A nanobody against the ClpS adaptor

A tyrosine at the very end of the chain marked this site on ClpS, the ATP-dependent Clp protease adaptor from a Flavobacteriales bacterium. Beside it lay a short strand and a helix bearing both hydrophobic and charged side chains.

Target sequence: MFVSDIKQNTKVKTKTKSTQDISARIILFNDEWHTFEEVIDQIILATGYRTAKAQAKTWEVHTKGKSTIYSGDLHKCLNISCILEKIGLSTEVQY

Starting nanobody: DVQLQASGGGSVQAGGSLRLSCVASQNIFSNALAGWYRQVPGSQRERVALIFEDFIAYAGSVEGRFTISRDNAKNSIYLQMNNLKPEDSAVYYCRAQGRGSYWGQGTQVTVSS

All structures and changes in binding were computed, and none was checked by experiment. Numbering is sequential along each chain and follows no antibody scheme.

At the start, the binder's CDR1 met target Tyr95 through Asn31 and Leu33, while Phe52, Phe55 and Ala57 in CDR2 lay against the helix. Framework and CDR3 residues added salt bridges and hydrogen bonds.

The first step, Leu33Ile, changed a residue that touched target Leu78, Val93 and Tyr95 and made a backbone hydrogen bond to Tyr95. Computed binding went up, and the substitution was carried forward. Isoleucine kept the same neighbours without the hydrogen bond, so its branched shape may have fitted this hydrophobic patch better.

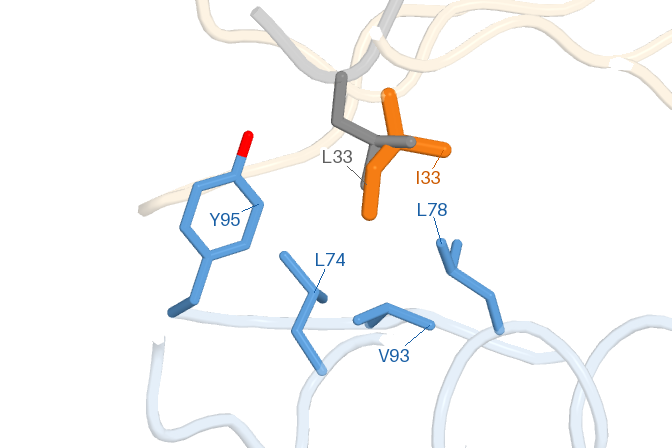
Leu33Ile, with the old side chain gray, the new one orange, and target Leu74, Leu78, Val93 and Tyr95 blue. The close-ups each come from a single predicted structure, whose polar contacts are dashed; the text counts only contacts that most of the models share.

Asp54Gln altered a CDR2 residue that had no lasting contact with the target. The predicted loss was large. The variant could not be placed reliably, perhaps because aspartate had helped shape the turn between binder Phe52 and Phe55.

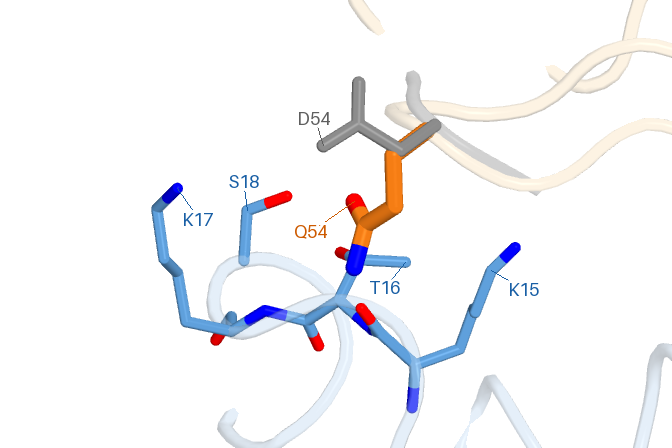
Asp54Gln overlaid on the earlier pose, near target Lys15, Thr16, Lys17 and Ser18.

Asp54Asn/Phe55Glu changed the same aspartate along with a ring that rested on target Leu78 and Cys82. The pair ranked far below the running best, and its binding mode was uncertain. A carboxylate would probably suit that hydrophobic surface poorly, although either substitution could have been responsible.

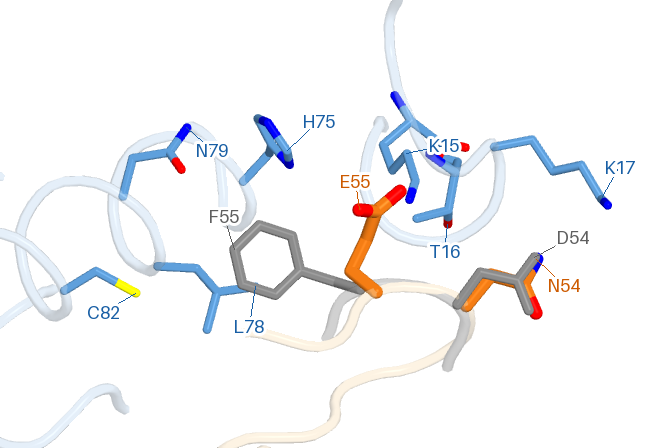
Asp54Asn/Phe55Glu overlaid on the earlier pose, near target Lys15 to Lys17, Leu78, Asn79 and Cys82.

Gly98Leu added a side chain where CDR3 grazed target Val93, Gln94 and Tyr95. Computed binding was about unchanged, and glycine stayed. The leucine only brushed Tyr95 and apparently found little surface to cover.

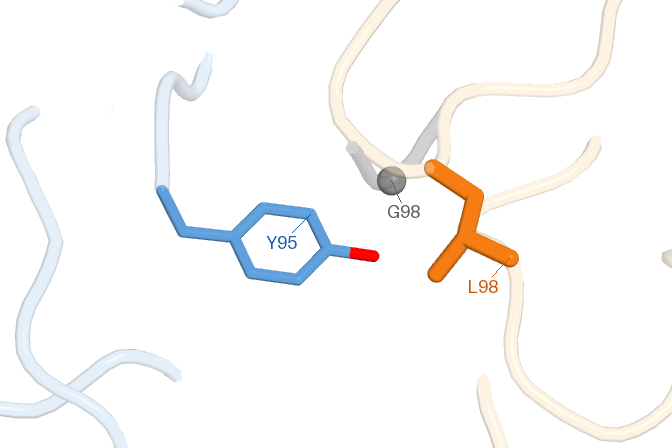
Gly98Leu beside target Tyr95, with the old binder overlaid on the new pose.

Gly100Glu put a charge at a CDR3 position with no steady target partner. It brought a large predicted gain and joined the running best. The pose shifted, but glutamate found no partner either, so the contacts did not explain the result. An effect on loop shape or overall charge was possible.

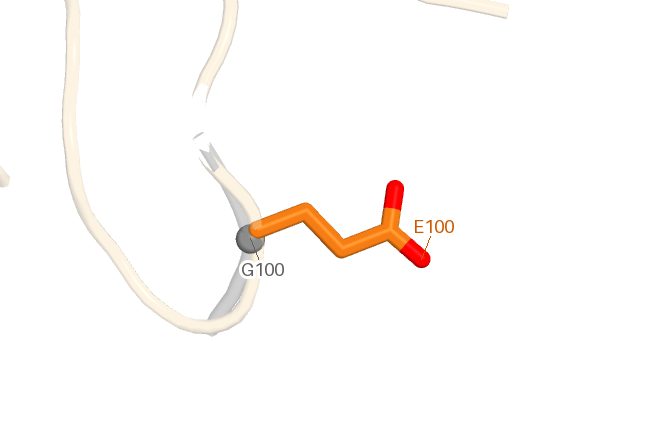
Gly100Glu, with the old binder overlaid on the new pose and no target residue near enough to draw.

Phe52Val/Gly98Ile replaced a ring lying against target Leu74, His75 and Leu78, and a glycine that skimmed Tyr95. Computed binding went down sharply, and no dependable pose emerged. Since position 98 had tolerated leucine, the missing ring was the likelier cause, though it was not isolated.

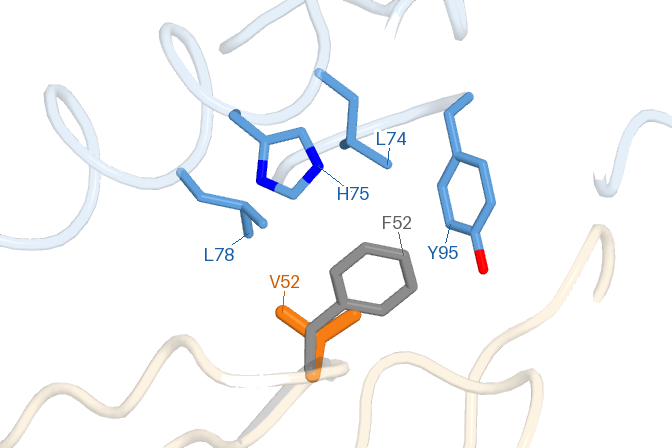
Phe52Val overlaid on the earlier pose, with target Leu74, His75, Leu78 and Tyr95.

Phe55Leu exchanged the ring that now spanned target Leu78, Asn79 and Cys82. This variant ranked much lower. Leucine reached only Leu78, in a shifted pose where binder Gln44 hydrogen-bonded to target Ser90. Hydrophobicity alone seemed insufficient without the ring's breadth.

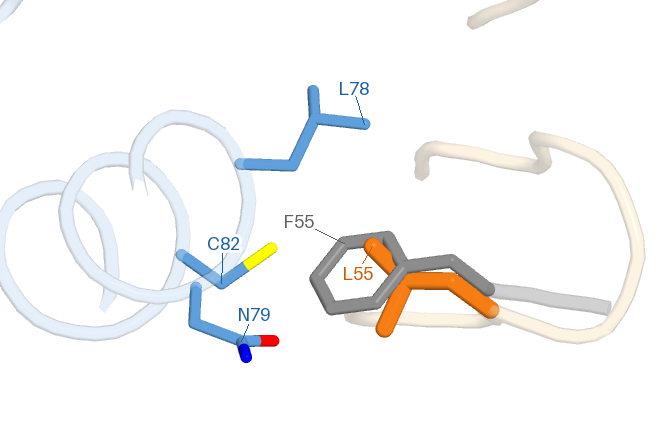
Phe55Leu with target Leu78, Asn79 and Cys82.

Phe52His put a smaller, more polar ring where phenylalanine met target Leu74, His75 and Leu78. The ranking hardly moved, and phenylalanine was retained. Histidine kept only the Leu78 contact, suggesting that a flat ring on that leucine supplied much of what the position offered.

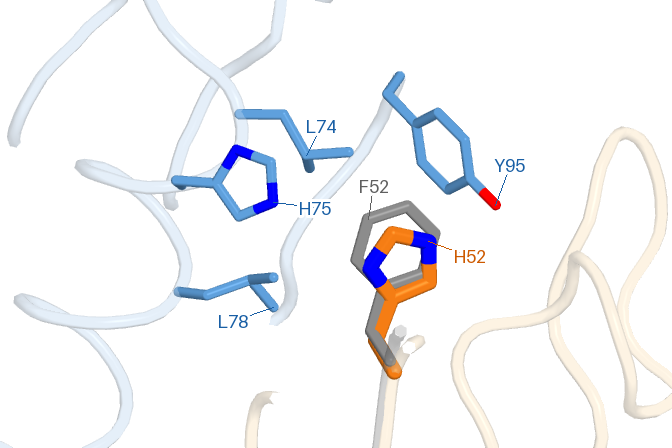
Phe52His with target Leu74, His75, Leu78 and Tyr95.

Ala57Ile enlarged a side chain that sat against target Cys82. A large predicted loss followed, with no reliable placement of the binder. The space beside the helix probably held a methyl group but not a bulky branched chain.

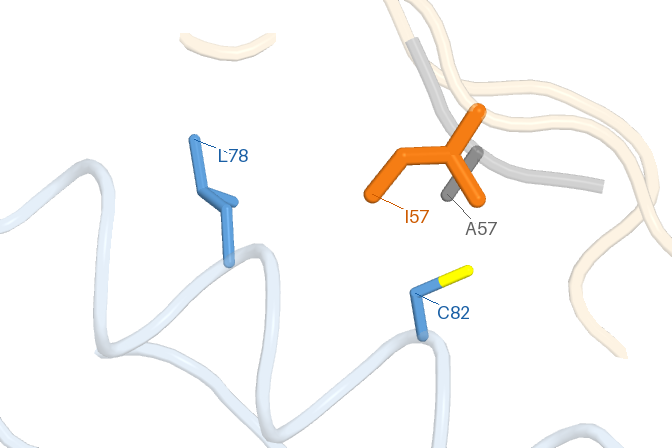
Ala57Ile with target Leu78 and Cys82.

Ile33Ala shortened the residue then touching target Val93 and Tyr95. Computed binding fell steeply, and the complex could not be modelled with confidence. Alanine was presumably too small to cover the patch.

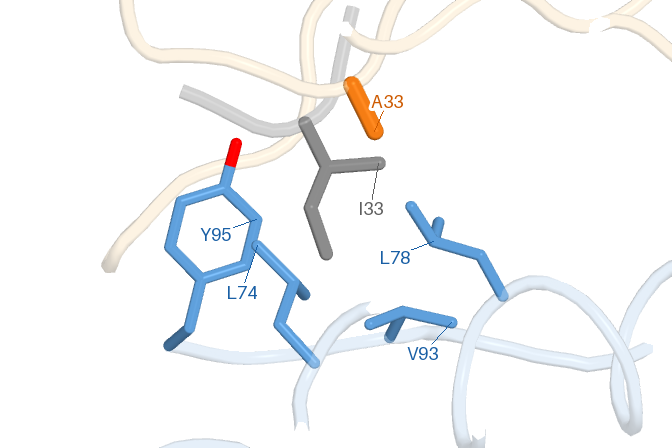
Ile33Ala with target Leu74, Leu78, Val93 and Tyr95.

Ile33Thr/Tyr58Asn changed that same isoleucine and a CDR2 tyrosine in light contact with target Lys86. The design ranked far lower and had no convincing pose. A hydroxyl facing the hydrophobic patch may have been costly, but this step could not separate the substitutions.

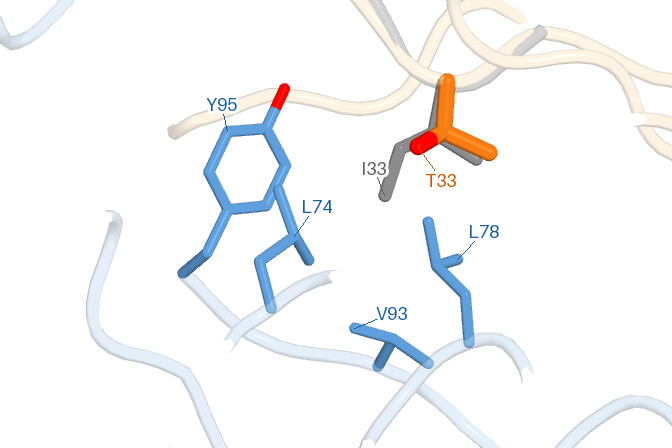
Ile33Thr overlaid on the earlier pose, with target Leu74, Leu78, Val93 and Tyr95.

Asn31Thr/Ala32Leu altered CDR1 where the asparagine's backbone hydrogen-bonded to target Tyr95 and the alanine grazed it. The result was a predicted gain, and both substitutions were kept. Each new residue touched Tyr95 only lightly, but the pose shifted and binder Ile33 gained a backbone hydrogen bond to it. The pair may have reseated the loop, and neither could be credited alone.

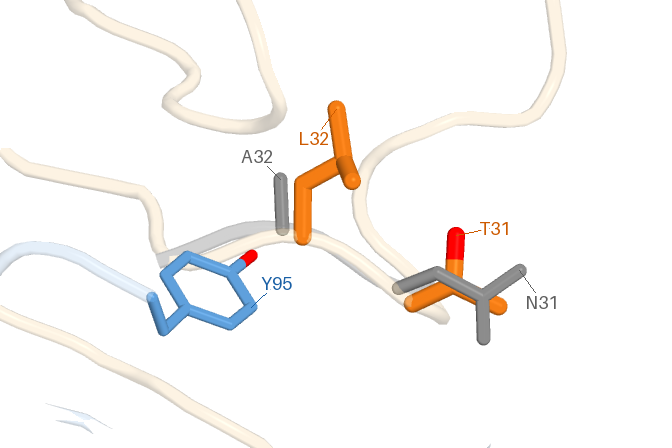
Asn31Thr/Ala32Leu beside target Tyr95.

Ile33Val/Phe52Tyr changed the isoleucine that lay against and hydrogen-bonded to target Tyr95, and the ring on target Leu74 and Leu78. Computed binding went far down. Those contacts survived, while valine added target Leu78 and tyrosine added His75, so the contacts offered no explanation. The lost methyl group or a poorly accommodated hydroxyl might have mattered.

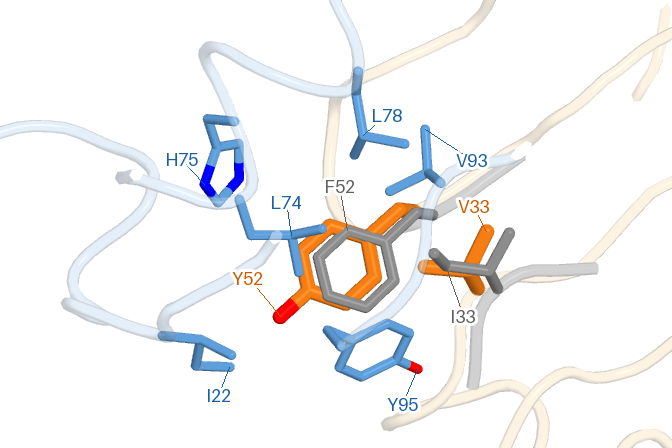
Ile33Val/Phe52Tyr with target Ile22, Leu74, His75, Leu78, Val93 and Tyr95.

Leu32Phe introduced a ring where leucine brushed target Tyr95. It ranked lower than the running best. Contact with Tyr95 remained marginal, so any cost of the extra bulk may have arisen within the loop.

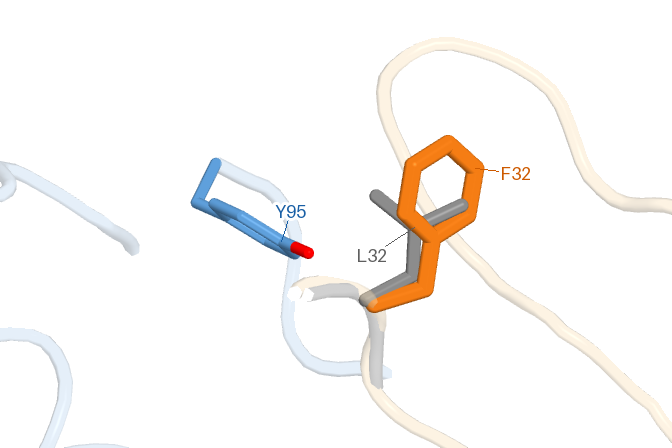
Leu32Phe beside target Tyr95.

Phe52Leu/Tyr58Ala replaced the ring on target Leu74 and Leu78 and the tyrosine grazing target Lys86. This gave a predicted loss. Both positions kept their neighbours, and binder Glu63 gained packing against Lys86. Leucine may have matched the helix less well than a flat ring, though removing the tyrosine could also have contributed.

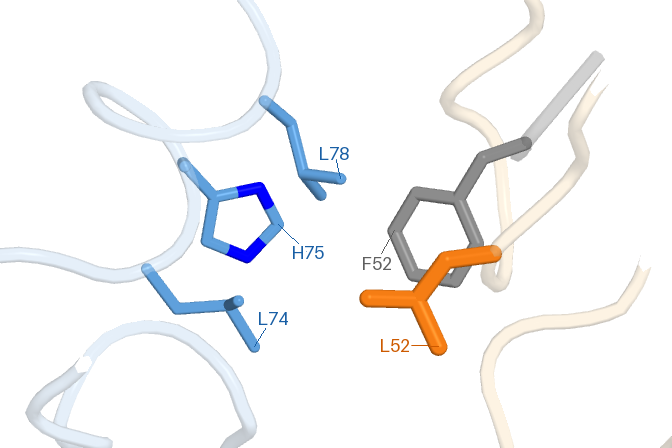
Phe52Leu with target Leu74, His75 and Leu78.

Leu32Ile moved the branch point of a side chain at the edge of target Tyr95. Computed binding held about level, and leucine remained. The new residue was just as peripheral, although binder Ile33 regained contact with target Val93. Either aliphatic shape appeared acceptable.

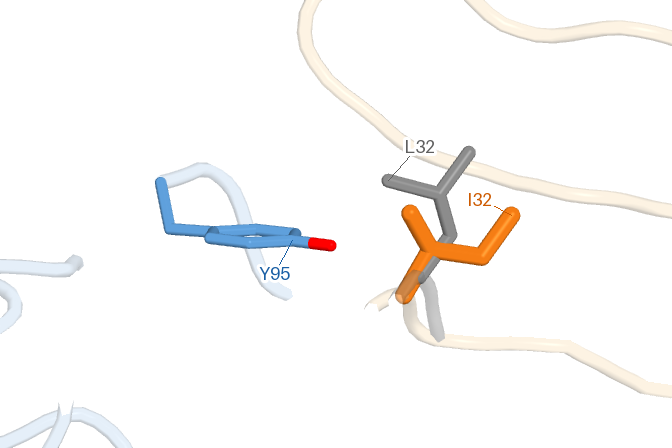
Leu32Ile beside target Tyr95.

Ile33Thr, now made alone, changed the residue that met target Tyr95 through packing and a backbone hydrogen bond. The predicted loss was large. The binder took a different pose, with threonine loosely near target Asp41, Gln42 and Leu45. Because threonine retains isoleucine's branching, hydrophobic bulk was probably what the original patch required.

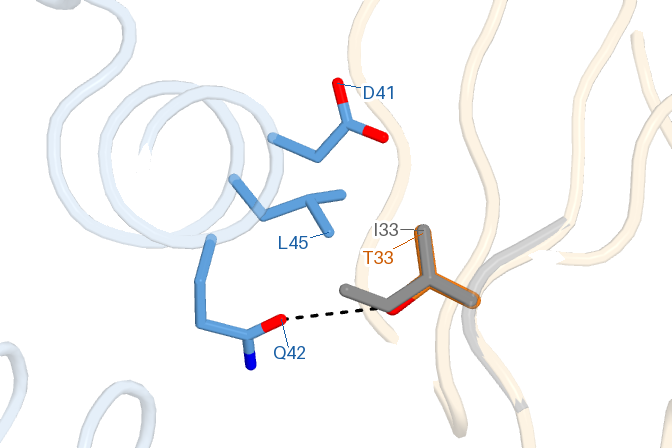
Ile33Thr near target Asp41, Gln42 and Leu45, with the old binder overlaid on the new pose.

Phe55Thr put a small polar residue in place of the ring on target Leu78 and Asn79. It ranked far lower. Threonine only skimmed target His75, Leu78 and Asn79. Binder Phe52 gained packing on His75, as did Glu63 on target Lys86, but these apparently could not replace the ring's coverage.

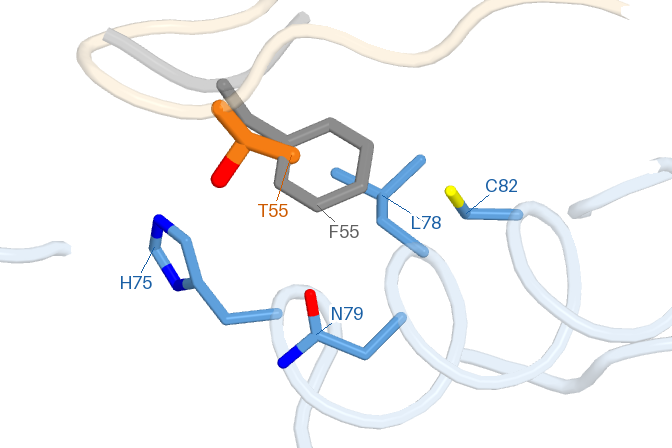
Phe55Thr with target His75, Leu78, Asn79 and Cys82.

The best design overall carried Asn31Thr/Ala32Leu/Leu33Ile/Gly100Glu. It ranked far higher than the start, and its interface was predicted with confidence.

Final sequence: DVQLQASGGGSVQAGGSLRLSCVASQNIFSTLIAGWYRQVPGSQRERVALIFEDFIAYAGSVEGRFTISRDNAKNSIYLQMNNLKPEDSAVYYCRAQGRESYWGQGTQVTVSS

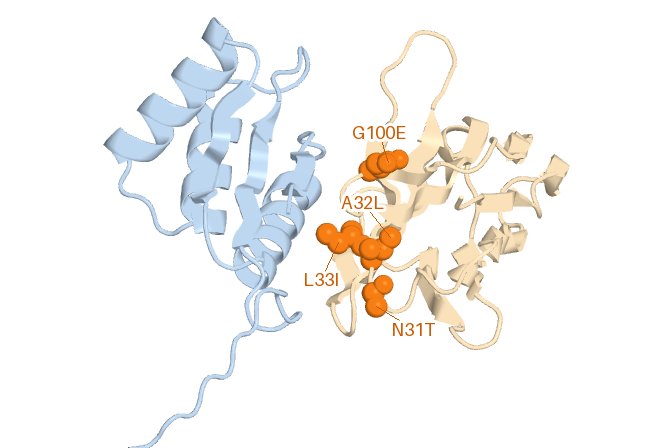
The final complex, with the target pale blue, the binder pale orange, and side chains that differ from the start as orange spheres.

The predictions favored a binder that covered target Leu78 and Tyr95 with closely fitting hydrophobic side chains. On the binder, that meant isoleucine at 33, phenylalanine at 55, phenylalanine or histidine at 52, and a small alanine at 57 against target Cys82, with Leu50 also resting on the helix. They also favored threonine at 31 paired with leucine or isoleucine at 32, and Asp54 and Glu100, although neither acid steadily touched the target.

Polar contacts surrounded this core in the model, though no substitution tested them. Binder Arg47 engaged target Ser81 and Glu85, binder Glu63 paired with target Lys86, and binder Arg95 paired with target Glu92. Binder Gln97 hydrogen-bonded to target Glu92, Val93 and Tyr95.

The predictions argued against small or polar residues at 33, losing the ring at 55, bulk at 57, phenylalanine at 32 and glutamine at 54. Valine, leucine and tyrosine at 52 also deserved caution, although each was seen only alongside another substitution.